# Minibinder design against an Acidobacteriaceae response regulator

Target, a response regulator from an Acidobacteriaceae bacterium (possibly one domain of it): MKVLVADDDRDQLSLRCMLLGRSGFETLPAGTAAFALDLAAAHRPSCAVLDLRFPTRERGLQLIRDLKALDPALRIVVLTGADAHRLAQAPEKTLIDAIITKGSPSSALIEKLRAFASQPGCDG

Starting binder, 65 residues: SVEAELRALTPEFLAGMLDFLGDDEEDREILRSSVERLRRDPTESNASLVREFISFFREYQRRQQ

Modelled complex:
């Protein structure tokens, strides 16, 4: 399964791609929103794992909108800090398939992605 | 919890994590850089990054039993 990973922090991007790669996922790392959209168009990943602040919350929400406009079937997982409840109030929440708090055990993300990989394409 | 992560990063624990990564020098450098970043700038953001890796390593150790 191909997973787009978007994070403007190079160290976070590298570590997360390493963890997902060692868990059996093929990762597509993107340090900018423009590159994330280029990779999504070229490779058509099944899932995207996005840092909400990319580099700001507003820019992260815009990327979510743009990715879903590009590929409505793309499953979106958002990594957020302590402010997960504020995201629950955002209109973009309807575009997000999972929200995971940063610093959660790595199994939380890995199991969510595995669950998505075991599901046929969603008709919804 | 920053203090908890710093306390967990003994030389022996770090060596175990590096050994887990094997001969992959790129992966070992990613881990070293992440730990060094936390030591230099002990913020929650930097600690959460290392915590995710620690949890991955501990799950691996558990499975070896």
């Amino acid at each position: 399964m191909k997973v787009l990973v978007a994070d403007d922090d190079r160290d976070q991007l590298s570590l997360r791609c390493m963890l997902l790669g060692r868990s059996g996922f093929e990762t597509l790392p993107a340090g900018t929103a423009a590159f994330a959209l280029d990779l999504a168009a070229a490779h058509r990943p099944s899932c995207a794992v996005l840092d909400l602040r990319f580099p700001t919350r507003e820019r992260g929400l815009q990327l979510i909108r743009d990715l879903k406009a590009l590929d409505p079937a793309l499953r979106i997982v958002v990594l957020t800090g302590a402010d997960a409840h504020r995201l629950a109030q955002a209109p973009e929440k309807t575009l997000i398939d999972a929200i995971i708090t940063k610093g959660s055990p790595s199994s939380a993300l890995i199991e969510k992605l595995r669950a998505f990989a075991s599901q046929p394409g969603c008709d919804g | 919890s920053v203090e908890a992560e710093l306390r967990a990063l003994t030389p022996e624990f770090l060596a175990g994590m590096l050994d887990f990564l094997g001969d992959d020098e790129e992966d070992r450098e990613i881990l070293r850089s992440s730990v060094e970043r936390l030591r230099r700038d002990p913020t929650e953001s930097n600690a959460s990054l290392v915590r995710e890796f620690i949890s991955f390593f501990r799950e691996y150790q558990r499975r070896q039993q």

The site comprised a helical face of the target (D11, Q12, S14, L15, R16, M18, L19, R22, S23), the loop residue D9, and a neighbouring patch (P105, S106, I110, R114). The starting binder met it with helices 2, 3 and 4. Binder I30, L49, F53 and F56 packed on the surface around target L15, M18 and L19. Binder D27, R37 and E52 formed salt bridges, while L21 lay against target R22 and S55 against target P105 and S106.

All structures and binding changes described here are computational predictions, not experimental observations. Each trial edited the working design, the best one up to that point, and was compared with it.

## Trial 1: S33T

Binder S33, in helix 3, only grazed target D11. Replacing it with threonine was predicted to be beneficial, and the edit entered the working design. T33 touched D11 just as lightly, so the contacts did not explain the gain.

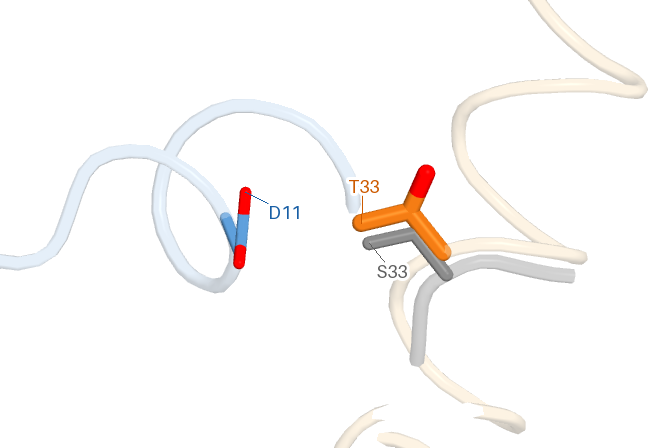
S33T beside target D11, with the old side chain in gray, the new one in orange and target residues in blue. In every panel, a dashed line is a polar contact in that particular model; the text counts only contacts that most of the models share.

## Trial 2: E52Q

Binder E52, in helix 4, formed a salt bridge with target R16 and lay against target G103, hydrogen-bonding to its backbone. With glutamine there, computed binding went down sharply, and the edit was dropped.

Q52 made only a backbone hydrogen bond to target S106, on which binder F56 no longer packed. Glutamine has nearly the shape of glutamate but no charge, so losing the ion pair with R16 was the likely cause.

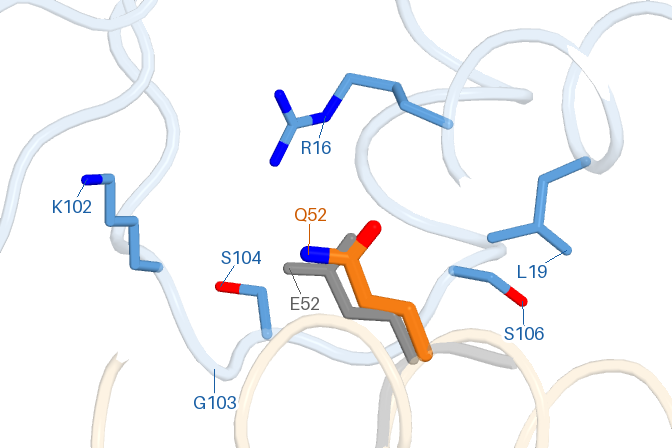
E52Q with target R16, L19, G103 and S106.

## Trial 3: F56A

Binder F56, in helix 4, packed on target L19, R22, S106 and I110 and made a backbone hydrogen bond to S106. The alanine variant ranked far worse and was discarded. It could not be placed on the target with confidence. A methyl group probably left empty most of the space that the ring had filled.

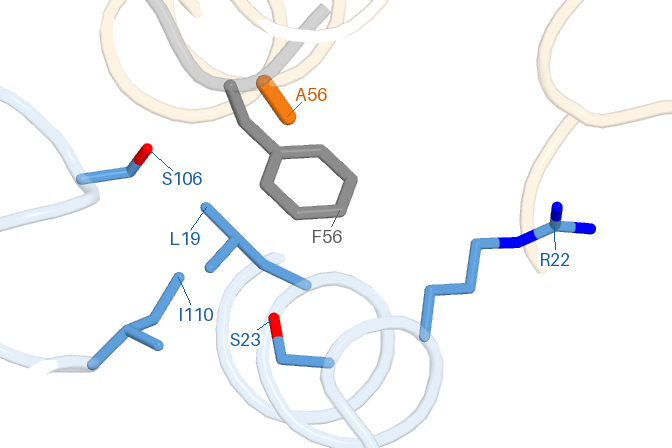
F56A laid onto the earlier design's pose, with target L19, R22, S106 and I110.

## Trial 4: F20W

Binder F20, in helix 2, brushed target R22. Tryptophan in its place was predicted to be strongly deleterious and was not kept.

W20 did pack on R22, but binder E52 lost its hold on target G103, and binder S55 came off target P105. The larger ring may have gained its contact by shifting helix 4.

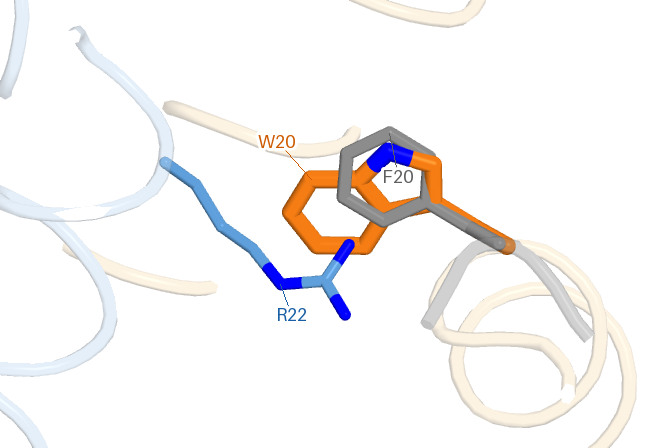
F20W next to target R22.

## Trial 5: L21F+E52F+S55L

Binder L21, in helix 2, packed on target M18 and R22, with a backbone hydrogen bond to R22. In helix 4, E52 paired with target R16, and S55 rested on target P105 and hydrogen-bonded to S106. The variant was expected to be a much weaker binder and was set aside.

No reliable pose emerged. Trading polar partners for bulky hydrophobic groups plausibly hurt, although no single edit could be blamed.

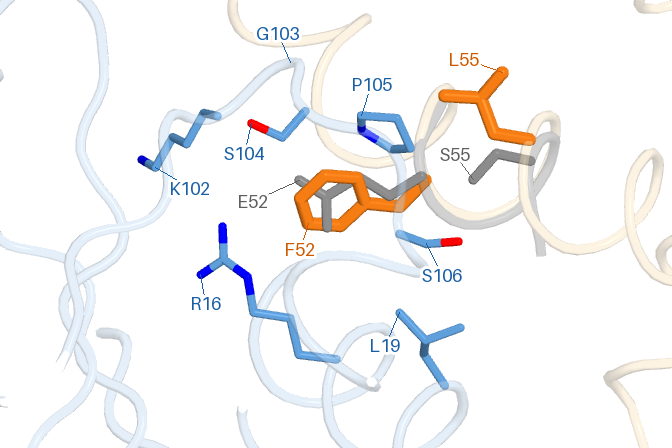
E52F and S55L with target R16, L19, P105 and S106.

## Trial 6: L49K+E52Q+F56A

All of these edits fell in binder helix 4, where L49 packed on target Q12, L15 and R16, E52 paired with R16, and F56 covered L19 and I110. Computed binding fell steeply, and the working design stayed as it was.

The binding pose was uncertain. E52Q and F56A had each been very costly alone, so the result said little about L49K.

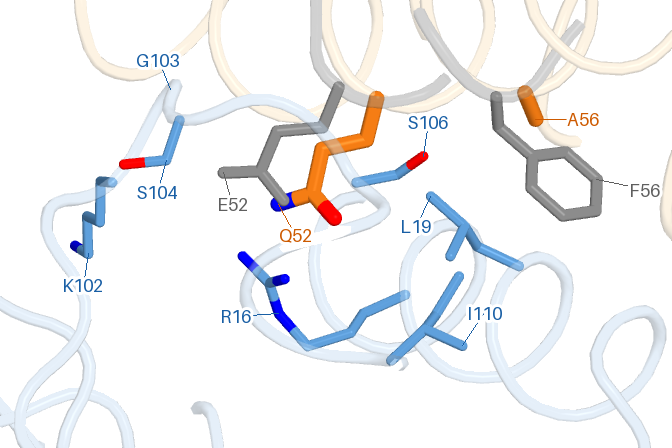
E52Q and F56A laid onto the earlier design's pose, with target R16, L19, S106 and I110.

## Trial 7: D27Y

Binder D27, in helix 3, packed on target M18 and formed a salt bridge with target R22. The tyrosine variant ranked far worse and was rejected. Its placement on the target was unreliable. Tyrosine cannot supply a negative charge to R22, and its ring may also have crowded M18.

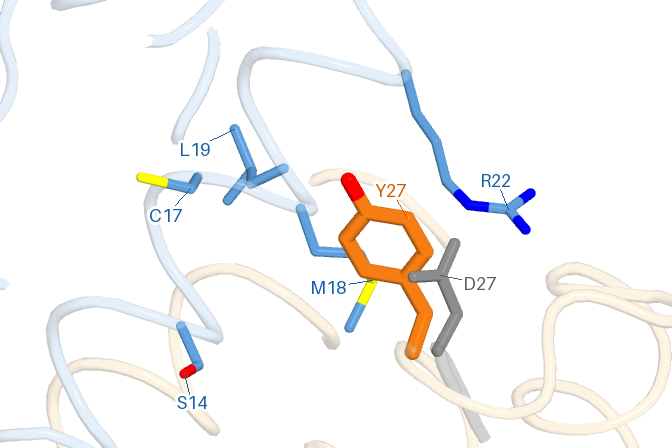
D27Y laid onto the earlier design's pose, with target M18 and R22.

## Trial 8: S34V

Binder S34, in helix 3, made glancing contact with target D11 and L15. With valine there, computed binding went up, and S34V joined S33T in the working design.

V34 still touched both only lightly. Elsewhere, binder L21 came off target M18, binder S45 and E52 lost hydrogen bonds to target Q12 and G103 respectively, and binder R63 approached the like-charged target R114. These changes did not account for the gain, though a nonpolar side chain may simply be a better neighbour for L15.

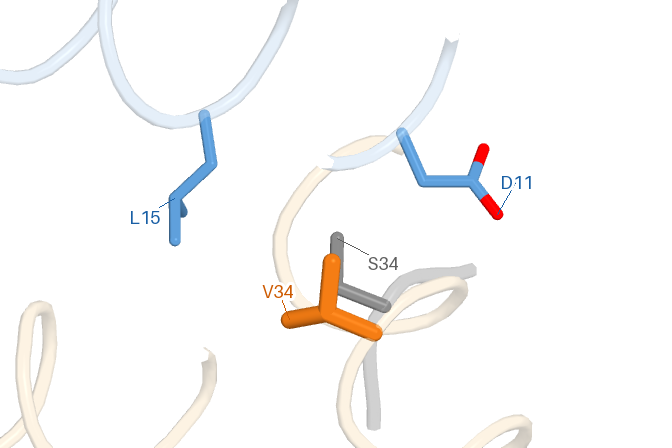
S34V with target D11 and L15.

## Trial 9: E59D

Binder E59, in helix 4, had no lasting contact with the target. Shortening it to aspartate was predicted to be neutral, and the edit was not adopted. D59 skimmed target S106 and S107, and binder R63 moved away from target R114. Neither change appeared to matter much.

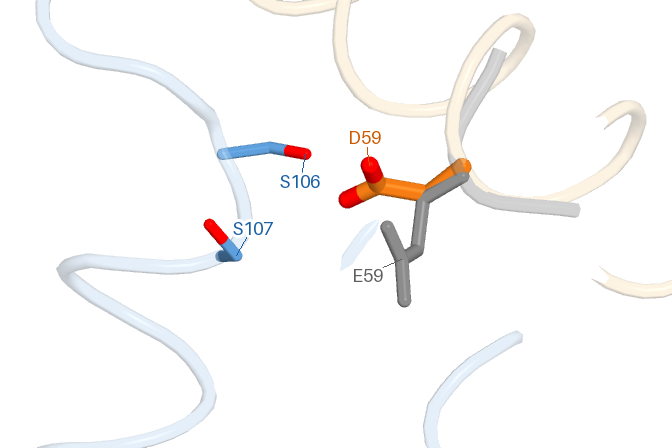
E59D near target S106 and S107.

## Trial 10: F20W+S45R+L49K

Binder F20 grazed target R22, S45 in helix 4 had no steady partner, and L49 packed on target Q12 and L15. The combination was expected to be a weaker binder and was not carried forward.

R45 and K49 both formed salt bridges with target D9, while binder R37 lost its own. W20 packed on target L19 and R22, but binder F56 came off R22 and S55 off P105. The new contacts seemed largely to displace existing ones, and F20W had already been costly alone.

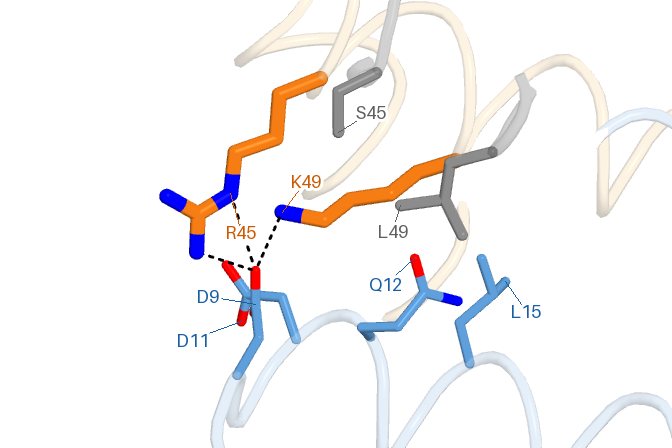
L49K and S45R with target D9, D11, Q12 and L15.

## Trial 11: F20W+S55D+F56A

Binder F20 sat lightly on target R22, S55 held target P105 and S106, and F56 packed between target L19, R22, S106 and I110. The variant ranked worse and was dropped.

All the new side chains made only faint contact. Binder E52 gained packing on target L15, but F53 came off target L19. Thinner coverage of L19 was a plausible cause, though the edits could not be separated.

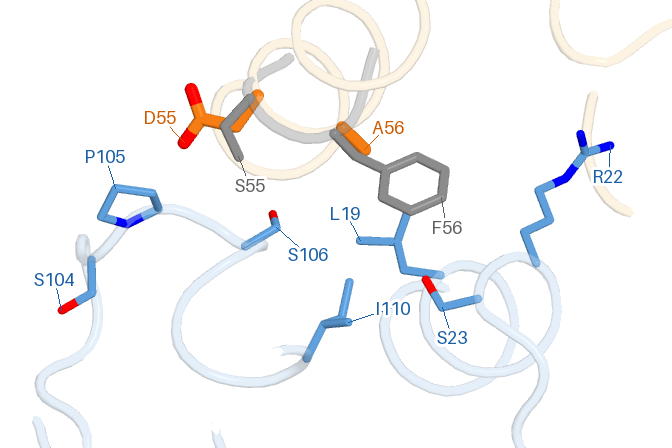
F56A and S55D with target L19, R22, P105, S106 and I110.

## Trial 12: E5I+L49K+F57Y

Binder E5 (helix 1) and F57 (helix 4) made no steady target contact, while L49 packed on target Q12 and L15. Together the edits were predicted to be beneficial, and all were taken into the working design.

K49 formed a salt bridge with target D9 and packed on D11 and Q12. Binder E52 gained a hydrogen bond to Q12 and packing on target L15 and L19. Binder R37 gave up D9, and S55 loosened its hold on target P105 and S106. Lysine suits this spot chemically, since its long chain can pack while its amine reaches an acid. However, L49K was never tested alone, and I5 and Y57, though still without steady target contacts, could have acted through the binder's fold.

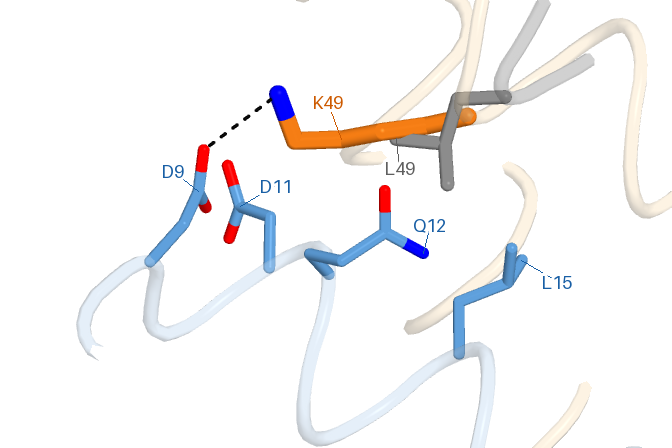
L49K with target D9, D11, Q12 and L15.

## Trial 13: S45R+E52Q+F56A

Binder S45 now grazed target D9. E52 paired with target R16 and contacted Q12, L15, L19 and S106, while F56 packed on target L19, R22 and I110. The edits sent computed binding far down and were discarded.

R45 formed a salt bridge with D9, but Q52 lost R16 and L19, and A56 barely reached L19 and S106. An extra ion pair at the edge apparently could not offset these central losses.

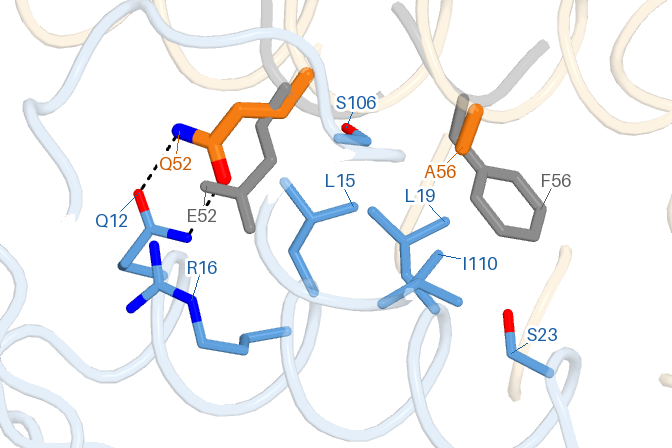
E52Q and F56A with target Q12, L15, R16, L19 and I110.

## Trial 14: F20W

In the updated working design, binder F20 still only brushed target R22. The tryptophan variant was expected to be a far weaker binder and was not retained.

W20 packed on target L19 and R22, with a backbone hydrogen bond to R22. Despite some other gains, binder F56 lost R22, and binder E52 lost target L15 and S106. As in trial 4, the larger ring seemed to disturb helix 4.

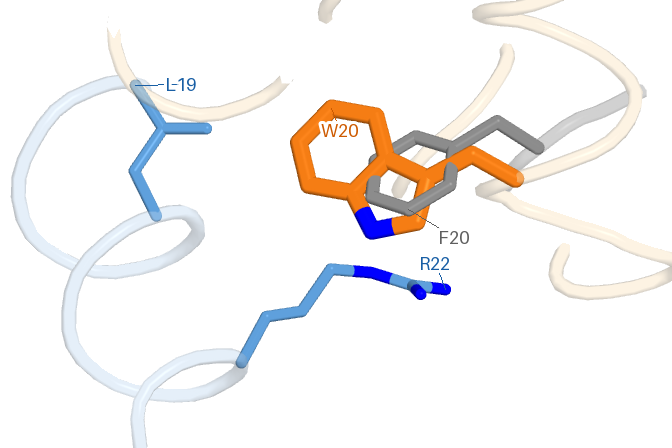
F20W with target L19 and R22.

## Trial 15: F56W

Binder F56 packed on target L19, R22 and I110. Enlarging it to tryptophan was predicted to be deleterious, so phenylalanine stayed.

W56 kept L19 and R22 and hydrogen-bonded to target S23, and binder D27 gained packing on R22, but the contact with I110 disappeared. Taken with F56A, this suggested that the pocket needs a large hydrophobic group and fits phenylalanine's shape better than tryptophan's.

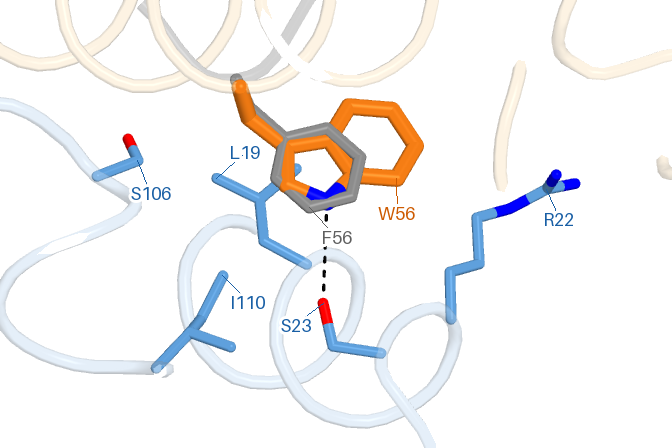
F56W with target L19, R22, S23 and I110.

## Trial 16: E52H

Binder E52 formed a salt bridge with target R16, hydrogen-bonded to Q12 and S106, and packed on L15 and L19. Histidine at this position ranked far worse and was rejected. No confident binding mode was found. Like glutamine and phenylalanine, histidine offers R16 no negative charge, the likely common thread.

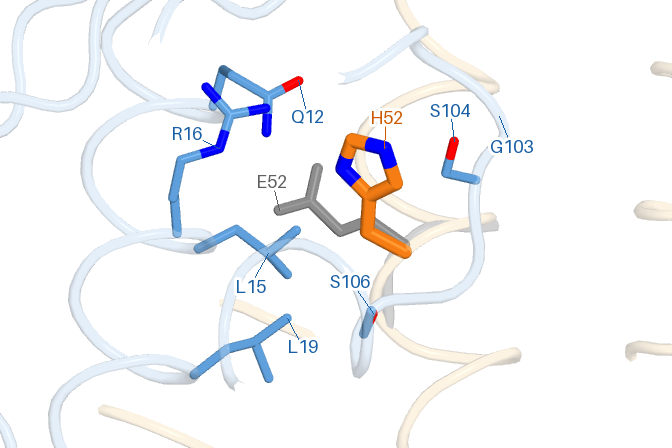
E52H laid onto the earlier design's pose, with target Q12, L15, R16 and L19.

## Trial 17: D19R+F20W+F56A

Binder D19, in helix 2, had no steady target contact, F20 grazed target R22, and F56 packed on target L19, R22 and I110. Computed binding dropped heavily, and none of the edits was kept.

Binder R19 found no partner. W20 and A56 both packed on target L19, and binder L21 regained target M18, but position 56 no longer reached R22 or I110. The tryptophan apparently could not stand in for the missing phenylalanine ring.

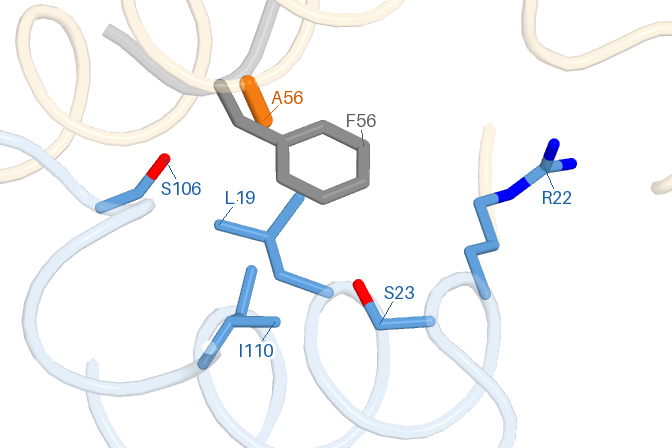
F56A with target L19, R22 and I110.

## The final design

The best design overall came from trial 12 and carried E5I+S33T+S34V+L49K+F57Y. It ranked far better than the start, and its interface was predicted with confidence.

Final binder: SVEAILRALTPEFLAGMLDFLGDDEEDREILRTVVERLRRDPTESNASKVREFISFYREYQRRQQ

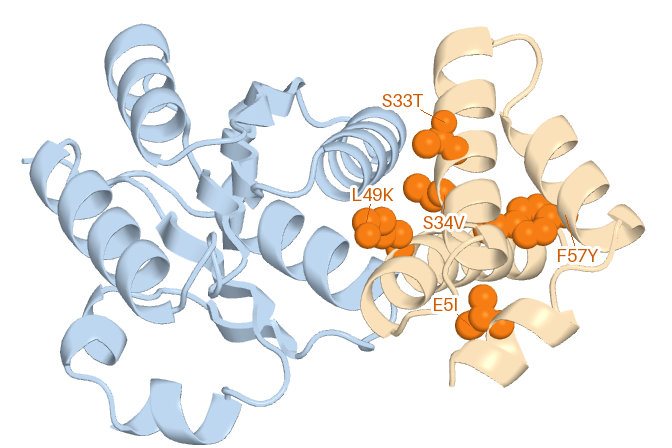
The whole final complex, with the target in pale blue, the binder in pale orange and side chains that differ from the start as orange spheres.

## What this target wants from a binder

The predictions favored a hydrophobic centre ringed by complementary charges. Binder I30, V34 and F53 covered the patch formed by target L15, M18 and L19, although I30 and F53 were never varied. Position 56 did best as phenylalanine, spanning target L19, R22 and I110.

Around that centre, the predictions favored acids facing the target's arginines: binder E52 against R16 and D27 against R22. Binder K49 and R37 met target D9 and D11, although the benefit of K49 was seen only alongside E5I and F57Y. Threonine at binder position 33 and valine at 34 each ranked better than serine, for reasons the contacts left unclear.

The predictions argued against removing the charge at binder position 52, putting tyrosine at 27, using alanine or tryptophan at 56, and enlarging F20 to tryptophan. New contacts at the rim generally failed to improve computed binding when they came at the expense of those made by E52 and F56.